The target is LAMTOR5, a subunit of the Ragulator complex. Its site combines a helical face with an exposed strand edge, which a 71-residue minibinder meets with its first helix and second strand. Every structure and binding effect described here is computed rather than measured.

Target sequence: MEATLEQHLEDTMKNPSIVGVLCTDSQGLNLGCRGTLSDEHAGVISVLAQQAAKLTSDPTDIPVVCLESDNGNIMIQKHDGITVAVHKMA

Starting binder: EEERREFRERAFQPLLKLFLRMALEAIEEAVESGEDVRSVKLSASLRYEDEDGETAEIEFRLTIEARRRSN

Computed backbone of the complex, before any changes:
């Protein structure tokens, strides 16, 4: 049985600490989201991850963008043209 | 307490979008500098006010850590 992206998002949200998840492609298209991360965040998250990747000169170094906040932390990382953002509460 | 928490959750999405745009600008400046930047850090306290005049303030801190590059 193949898992879909939507199934993967649902499985990710089963972790009680995770309150939001969003996946976007390199064009900024929202591939799917749940919880606190929504379509309005997809474009800027995609571009932000793309620009952060330019901070390294080694293409095998994948930067991790960490946003800390009073409302939990968001980790953003790009893999092979897919950017994933996960919002975790403490 | 519960009403205040719910309001802060509603404020989070627009404030997150604003902070992400600020973070993008900081990252773009680092990229344009052409220097080997090993990290970008930004922090801001952002204020949200709804149509009823209720306010929330959320602090954000950005850290980007790229792996070491020699130069």
């Amino acid at each position: 049985m193949e898992a879909t992206l939507e199934q993967h998002l649902e499985d990710t949200m089963k972790n009680p600490s995770i309150v939001g998840v969003l996946c976007t492609d390199s064009q900024g298209l929202n591939l799917g989201c749940r919880g606190t991360l929504s379509d309005e965040h997809a474009g800027v998250i995609s571009v932000l991850a793309q620009q952060a990747a330019k901070l390294t000169s080694d293409p095998t170094d994948i930067p991790v963008v960490c946003l800390e906040s009073d409302n939990g932390n968001i980790m953003i990382q790009k893999h092979d043209g897919i950017t994933v953002a996960v919002h975790k509460m403490a | 307490e519960e009403e205040r928490r719910e309001f802060r959750e509603r404020a989070f999405q627009p404030l997150l979008k604003l902070f992400l745009r600020m973070a993008l600008e900081a990252i773009e400046e680092a990229v344009e500098s052409g220097e080997d930047v090993r990290s970008v850090k930004l922090s801001a306290s952002l204020r949200y006010e709804d149509e009823d005049g209720e306010t929330a303030e959320i602090e954000f801190r950005l850290t980007i850590e790229a792996r070491r590059r020699s130069n």

Mutations are always in the binder, and each design is made from the running best, initially this starting sequence.

Does F12G hurt binding? F12, in the binder's helix, rests against target N71, I74 and H87. Yes, predicted binding is far weaker. Glycine only grazes N71, and new contacts elsewhere do not compensate. The ring probably anchors this part of the helix, which glycine may also make less stable.

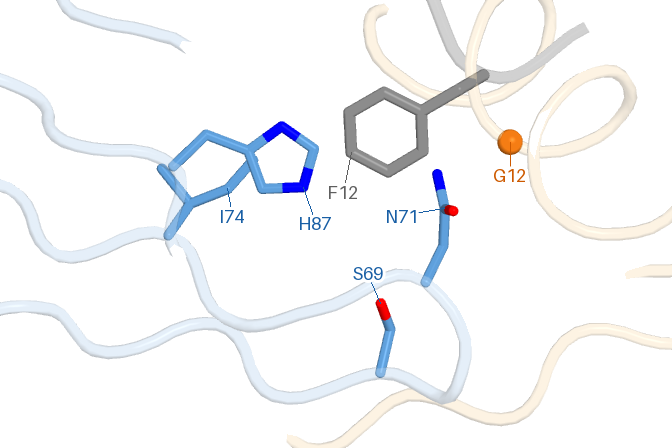
F12G beside target N71, I74 and H87, with the old side chain gray, the new residue orange and the target blue. Dashes in these pictures mark polar contacts in a single prediction; the text counts only contacts that most of the models share.

How would F12Y+L16Y+R67H change the interaction? Beside the F12 anchor, binder L16 touches target H41 and I74, while binder R67 skims target T56 and D61. It is predicted to weaken it greatly. Y12 loses I74 and H87, although Y16 reaches H87 and hydrogen-bonds to target N71. Two tyrosines may be too bulky or polar for this patch.

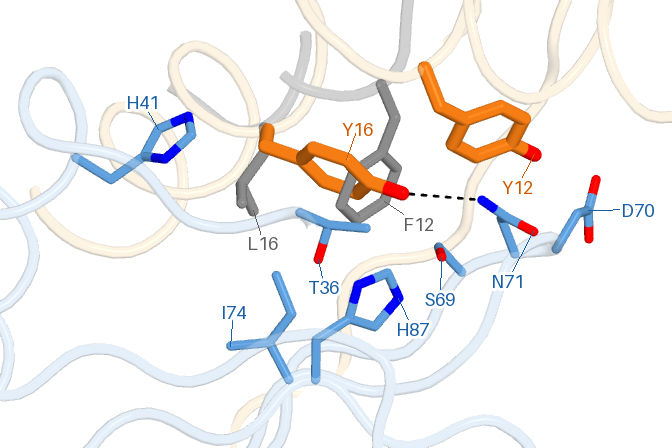
F12Y+L16Y near target H41, N71, I74 and H87.

Would one expect L16I+R61F+T63I to bind less well than the running best? L16 meets target H41 and I74; binder R61 and T63 pair backbones with target E68 and C66, and R61 also salt-bridges E68. Yes, weaker binding is expected. The pairing survives and I16 adds contacts, but the salt bridge disappears and binder F12 loses I74. A branched residue at 16 may disturb the helix's fit, though the mutations cannot be separated.

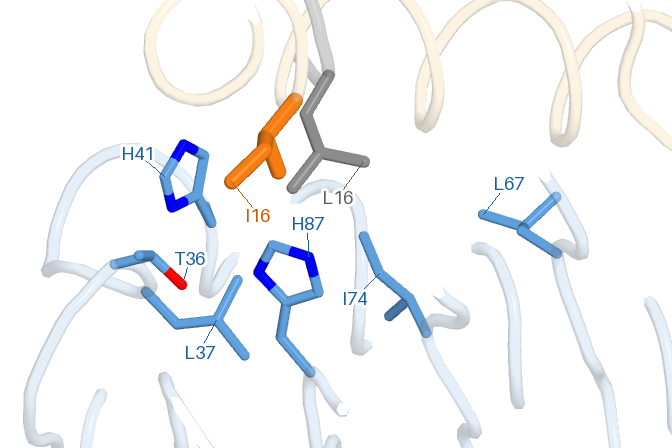
L16I among target T36, L37, H41 and I74.

Does F12S+Q13Y+L16H reduce affinity? Binder F12 and L16 share target I74, and binder Q13 hydrogen-bonds to target T36 and H41. Yes, computed affinity drops sharply. The binder can no longer be placed reliably, so there are no new contacts to read. Making two hydrophobic positions polar is a plausible cause.

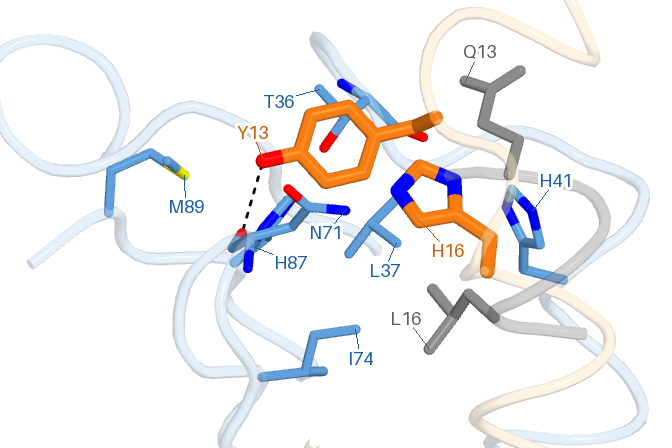
Q13Y+L16H near target T36, H41 and I74.

Should L16N+A23K+L62M be a priority to make? L16 lies against target H41 and I74, A23 brushes target L48, and L62 lightly meets target V65, C66 and L67. No, predicted binding falls steeply. No dependable bound arrangement emerges, perhaps because asparagine and lysine bring polarity and charge to a greasy face.

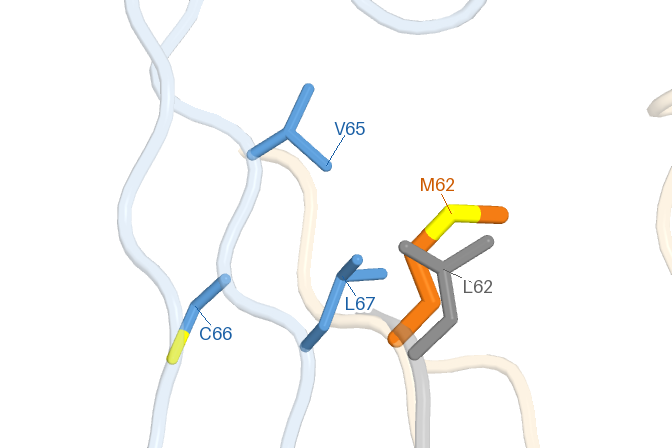
L62M beside target V65, C66 and L67.

Does R69Y lose or gain affinity? R69, in the binder's tail, touches target S57 and forms a salt bridge with target D58. Neither, by the prediction. Tyrosine keeps only glancing contact with both, suggesting that this peripheral charge pair contributes little.

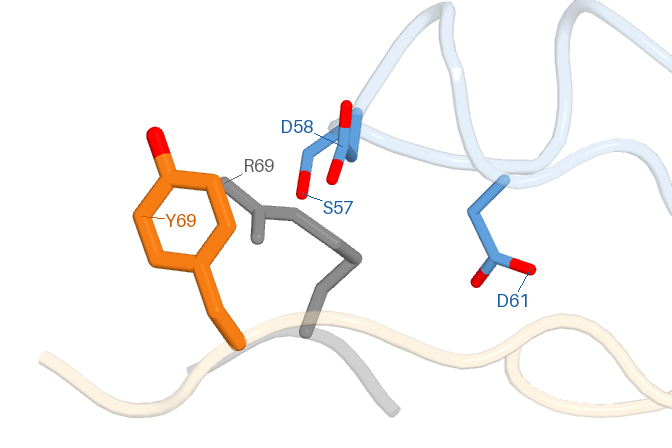
R69Y near target S57, D58 and D61.

Does Q13D+L20I+I27W hurt binding? Along the binder's helix, Q13 bonds to target T36 and H41, L20 contacts target V44, I45 and L67, and I27 meets target L48 and Q51. Yes, modelled binding suffers badly. The complex is too uncertain to interpret, so added charge, branching and bulk all remain possible causes.

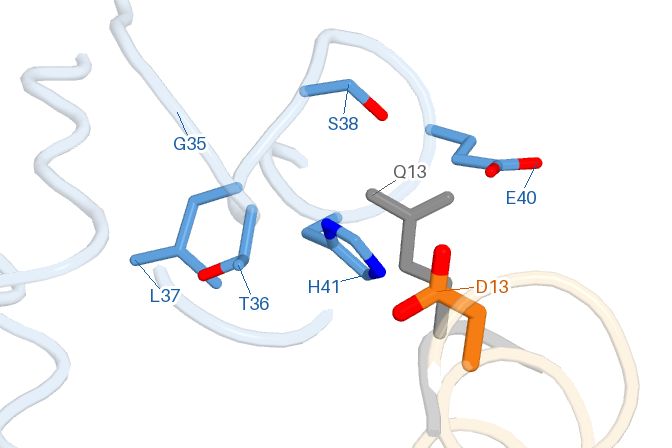
Q13D near target T36, E40 and H41.

How would E57D+R61Y+R69S change the interaction? E57 grazes target D70, while the two arginines form salt bridges with target E68 and D58. Predicted binding is about the same. D57 still grazes D70, S69 has no lasting contact, and Y61 lies against E68 with its backbone bond intact. Neither salt bridge appears essential.

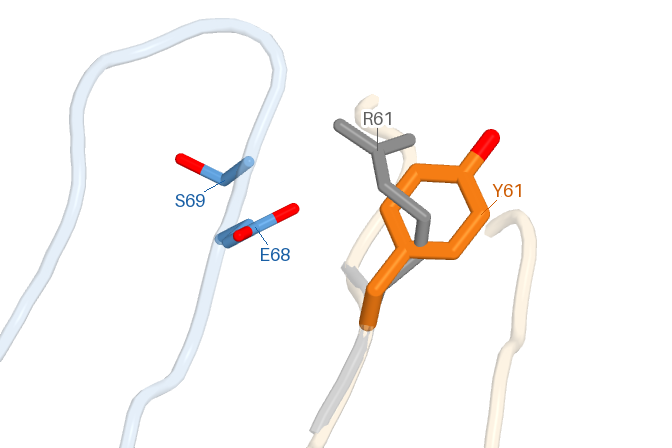
R61Y beside target E68 and S69.

Would one expect R21L+E59L to bind less well? R21 brushes target V44, and E59 makes backbone hydrogen bonds with target D70 despite their like charges. No, comparable binding is expected. L21 settles against V44, and L59 keeps the bonds without the repulsion. These seemingly helpful changes bring no clear net benefit, and the contacts do not say why.

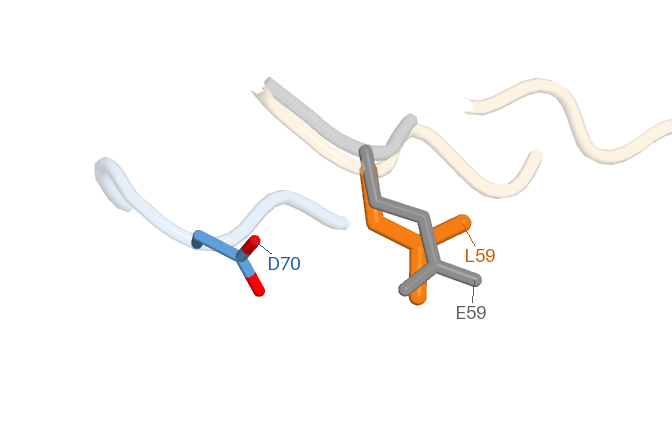
E59L beside target D70.

Does E59H+L62I+I64N reduce affinity? On the binder's strand, E59 pairs with target D70, L62 skims target V65 to L67, and I64 nestles against target A52 and V65. Yes, predicted affinity is far lower. I62 gains contact with L67, but H59 loses the backbone bonds and N64 touches its neighbors only faintly. Frayed pairing and a polar group in a hydrophobic spot could both contribute.

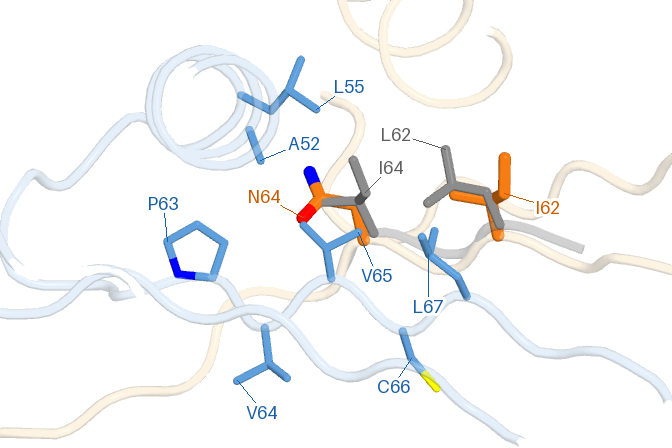
L62I+I64N near target A52, L55, V65 and L67.

Does L20M deserve priority? L20 sits midway along the binder's helix, against target V44, I45 and L67. Yes, predicted binding rises, and this becomes the running best. Methionine keeps those partners and adds target H41 and L48, probably because its longer, flexible chain fits better between the target's helix and strand. Binder E65 also gains a backbone bond to target V64, while binder I27 and I64 each give up some packing.

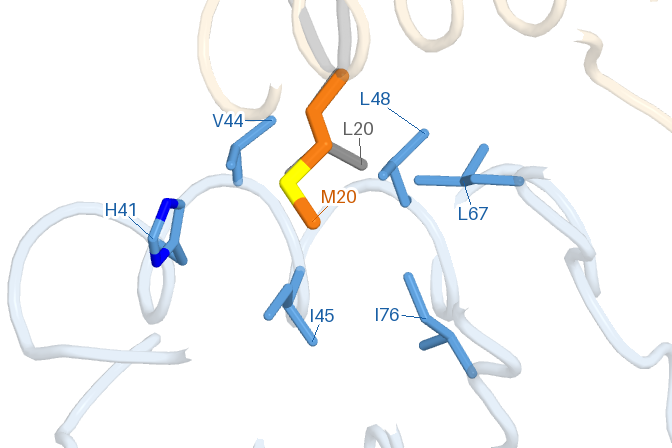
L20M among target H41, V44, I45, L48 and L67.

With L20M in place, does K17R+L62Y lose or gain affinity? K17 leans on target E40, and L62 is in light contact with the target's strand. It loses a great deal of predicted affinity. Yet R17 forms a salt bridge with E40, and Y62 presses on target V65 and L67. These contacts do not explain the loss, though tyrosine may be hard to accommodate.

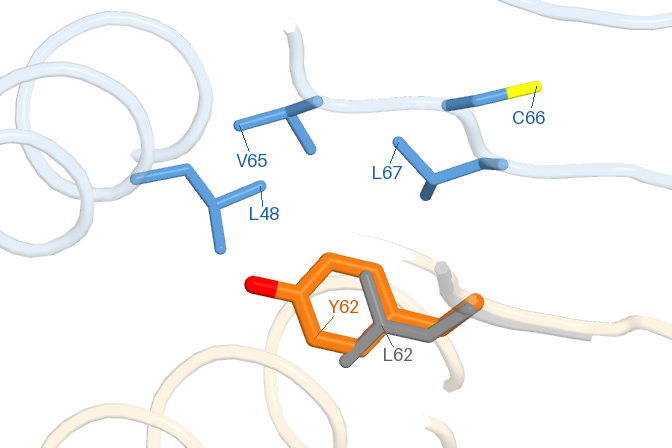
L62Y near target L48, V65 and L67.

Does K17L+E65R hurt binding? K17 touches target E40, and E65 pairs backbones with target V64. No, it is predicted to help, and both mutations join L20M in the running best. L17 now rests on target H41, while R65 keeps the pairing and adds contact with target C66. Better packing at either position could account for the gain.

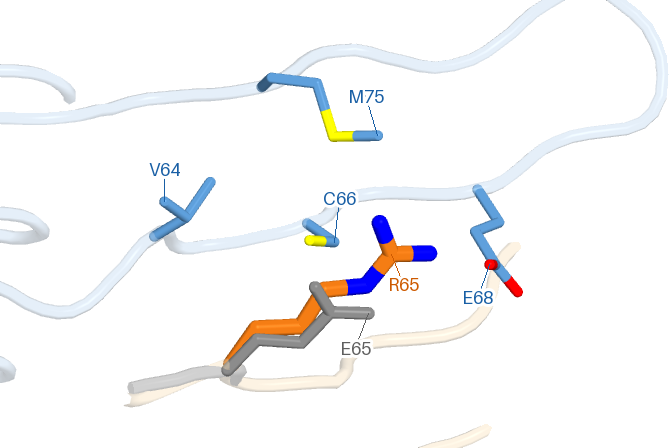
E65R near target V64, C66, E68 and M75.

How would L24V+I58T+R65K change the interaction? L24 covers target V47, L48 and Q51, I58 grazes target S69 to N71, and R65 lies on target C66. The modelled interaction becomes much weaker. T58 hydrogen-bonds to target D70, but V24 loses Q51 and K65 loses C66. The shorter side chains may sacrifice more packing than the new bond repays.

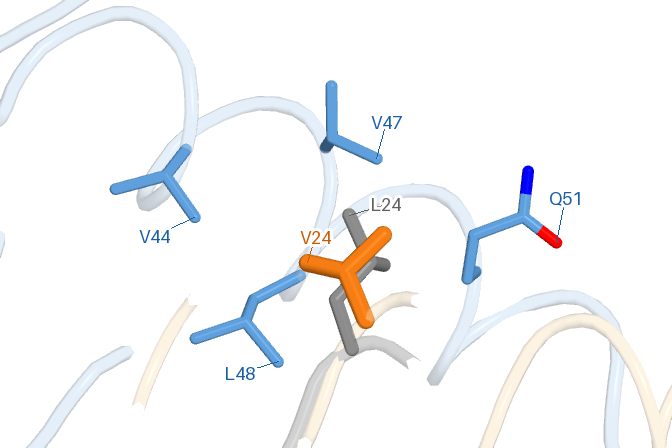
L24V facing target V44, V47, L48 and Q51.

Would one expect V31Y+L62F to bind less well? V31 sits against target K54 and L55, and L62 still skims the target's strand. Yes, weaker binding is expected. F62 meets target V65 and L67, but Y31 finds no stable partner. Lost packing at 31, extra bulk at 62, or both may be responsible.

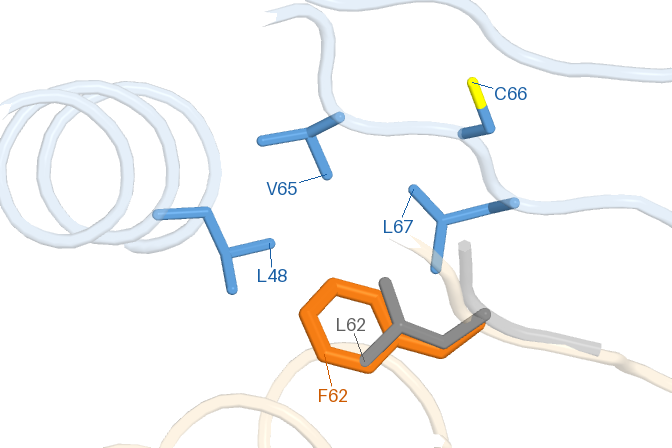
L62F near target L48, V65 and L67.

Does E1S+V31I+E59R reduce affinity? E1 has no settled contact, V31 touches target K54 and L55, and E59 holds its negative charge near target D70. No, predicted affinity increases, and all three mutations are kept. S1 remains uninvolved, I31 additionally reaches target Q51, and R59 salt-bridges D70 while preserving the backbone bonds. Turning repulsion into attraction probably helps, but its share cannot be separated from the isoleucine's.

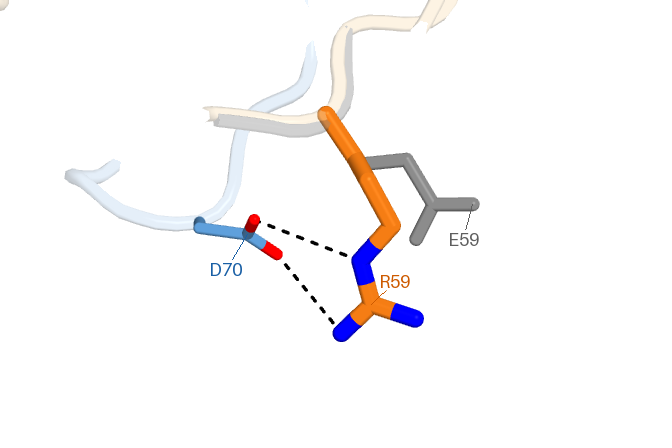
E59R beside target D70.

Should R67V be a priority? In the running best, this loop arginine hydrogen-bonds to target Q77. There is no particular reason, since predicted binding is about unchanged, and the mutation is not kept. Valine trades that bond for a backbone bond with target I62 and contact with target V64, apparently an even exchange.

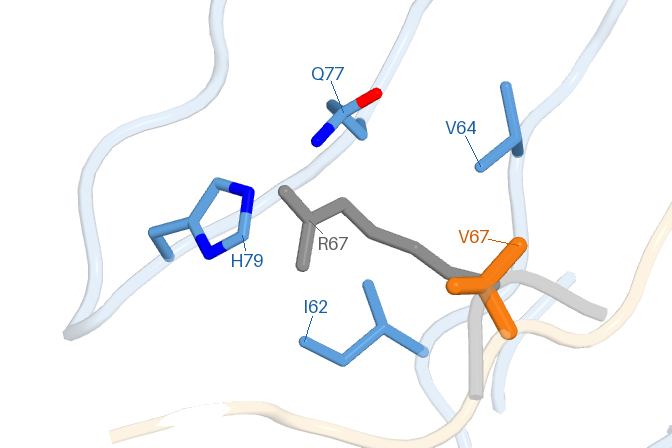
R67V near target I62, V64 and Q77.

The best design overall is E1S+K17L+L20M+V31I+E59R+E65R. Its interface is modelled with confidence, and it is predicted to bind far better than the start.

Final binder: SEERREFRERAFQPLLLLFMRMALEAIEEAIESGEDVRSVKLSASLRYEDEDGETAEIRFRLTIRARRRSN

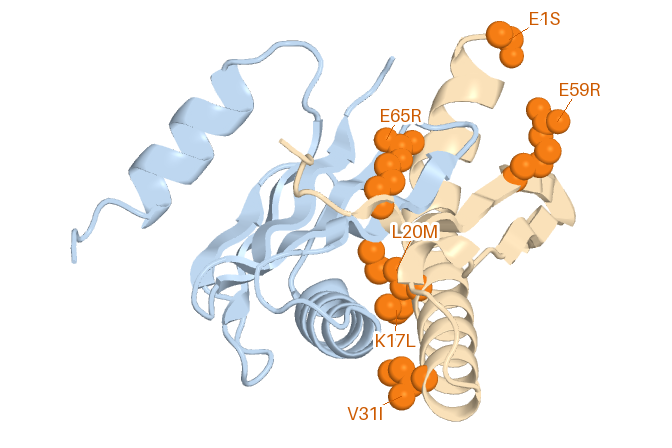
The final complex, with the target pale blue, the binder pale orange and the mutated side chains as orange spheres.

The predictions favor a binder helix with a hydrophobic face. That means phenylalanine at 12 against target N71, I74 and H87, and methionine at 20 against target V44, I45, L48 and L67, both supported by single mutations. Combined mutations suggest leucines at 16, 17 and 24, isoleucines at 27 and 31, and a hydrogen-bonding glutamine at 13.

They also favor a binder strand whose positions 59, 61, 63 and 65 pair backbones with target D70, E68, C66 and V64. Arginine appears to suit 59 for its charge and 65 for its reach, with a hydrophobic residue at 64. The binder's side chains at 67 and 69 seem to matter less.

Predicted binding suffers when the binder loses its ring at 12, and in designs with polar residues at 16 or 64, a shorter side chain at 24, or aromatics at 27 or 31. Every design replacing binder L62 also fares worse, though always with other mutations present, and several do so despite closer packing there. Added contacts alone are therefore a poor reason to keep a mutation.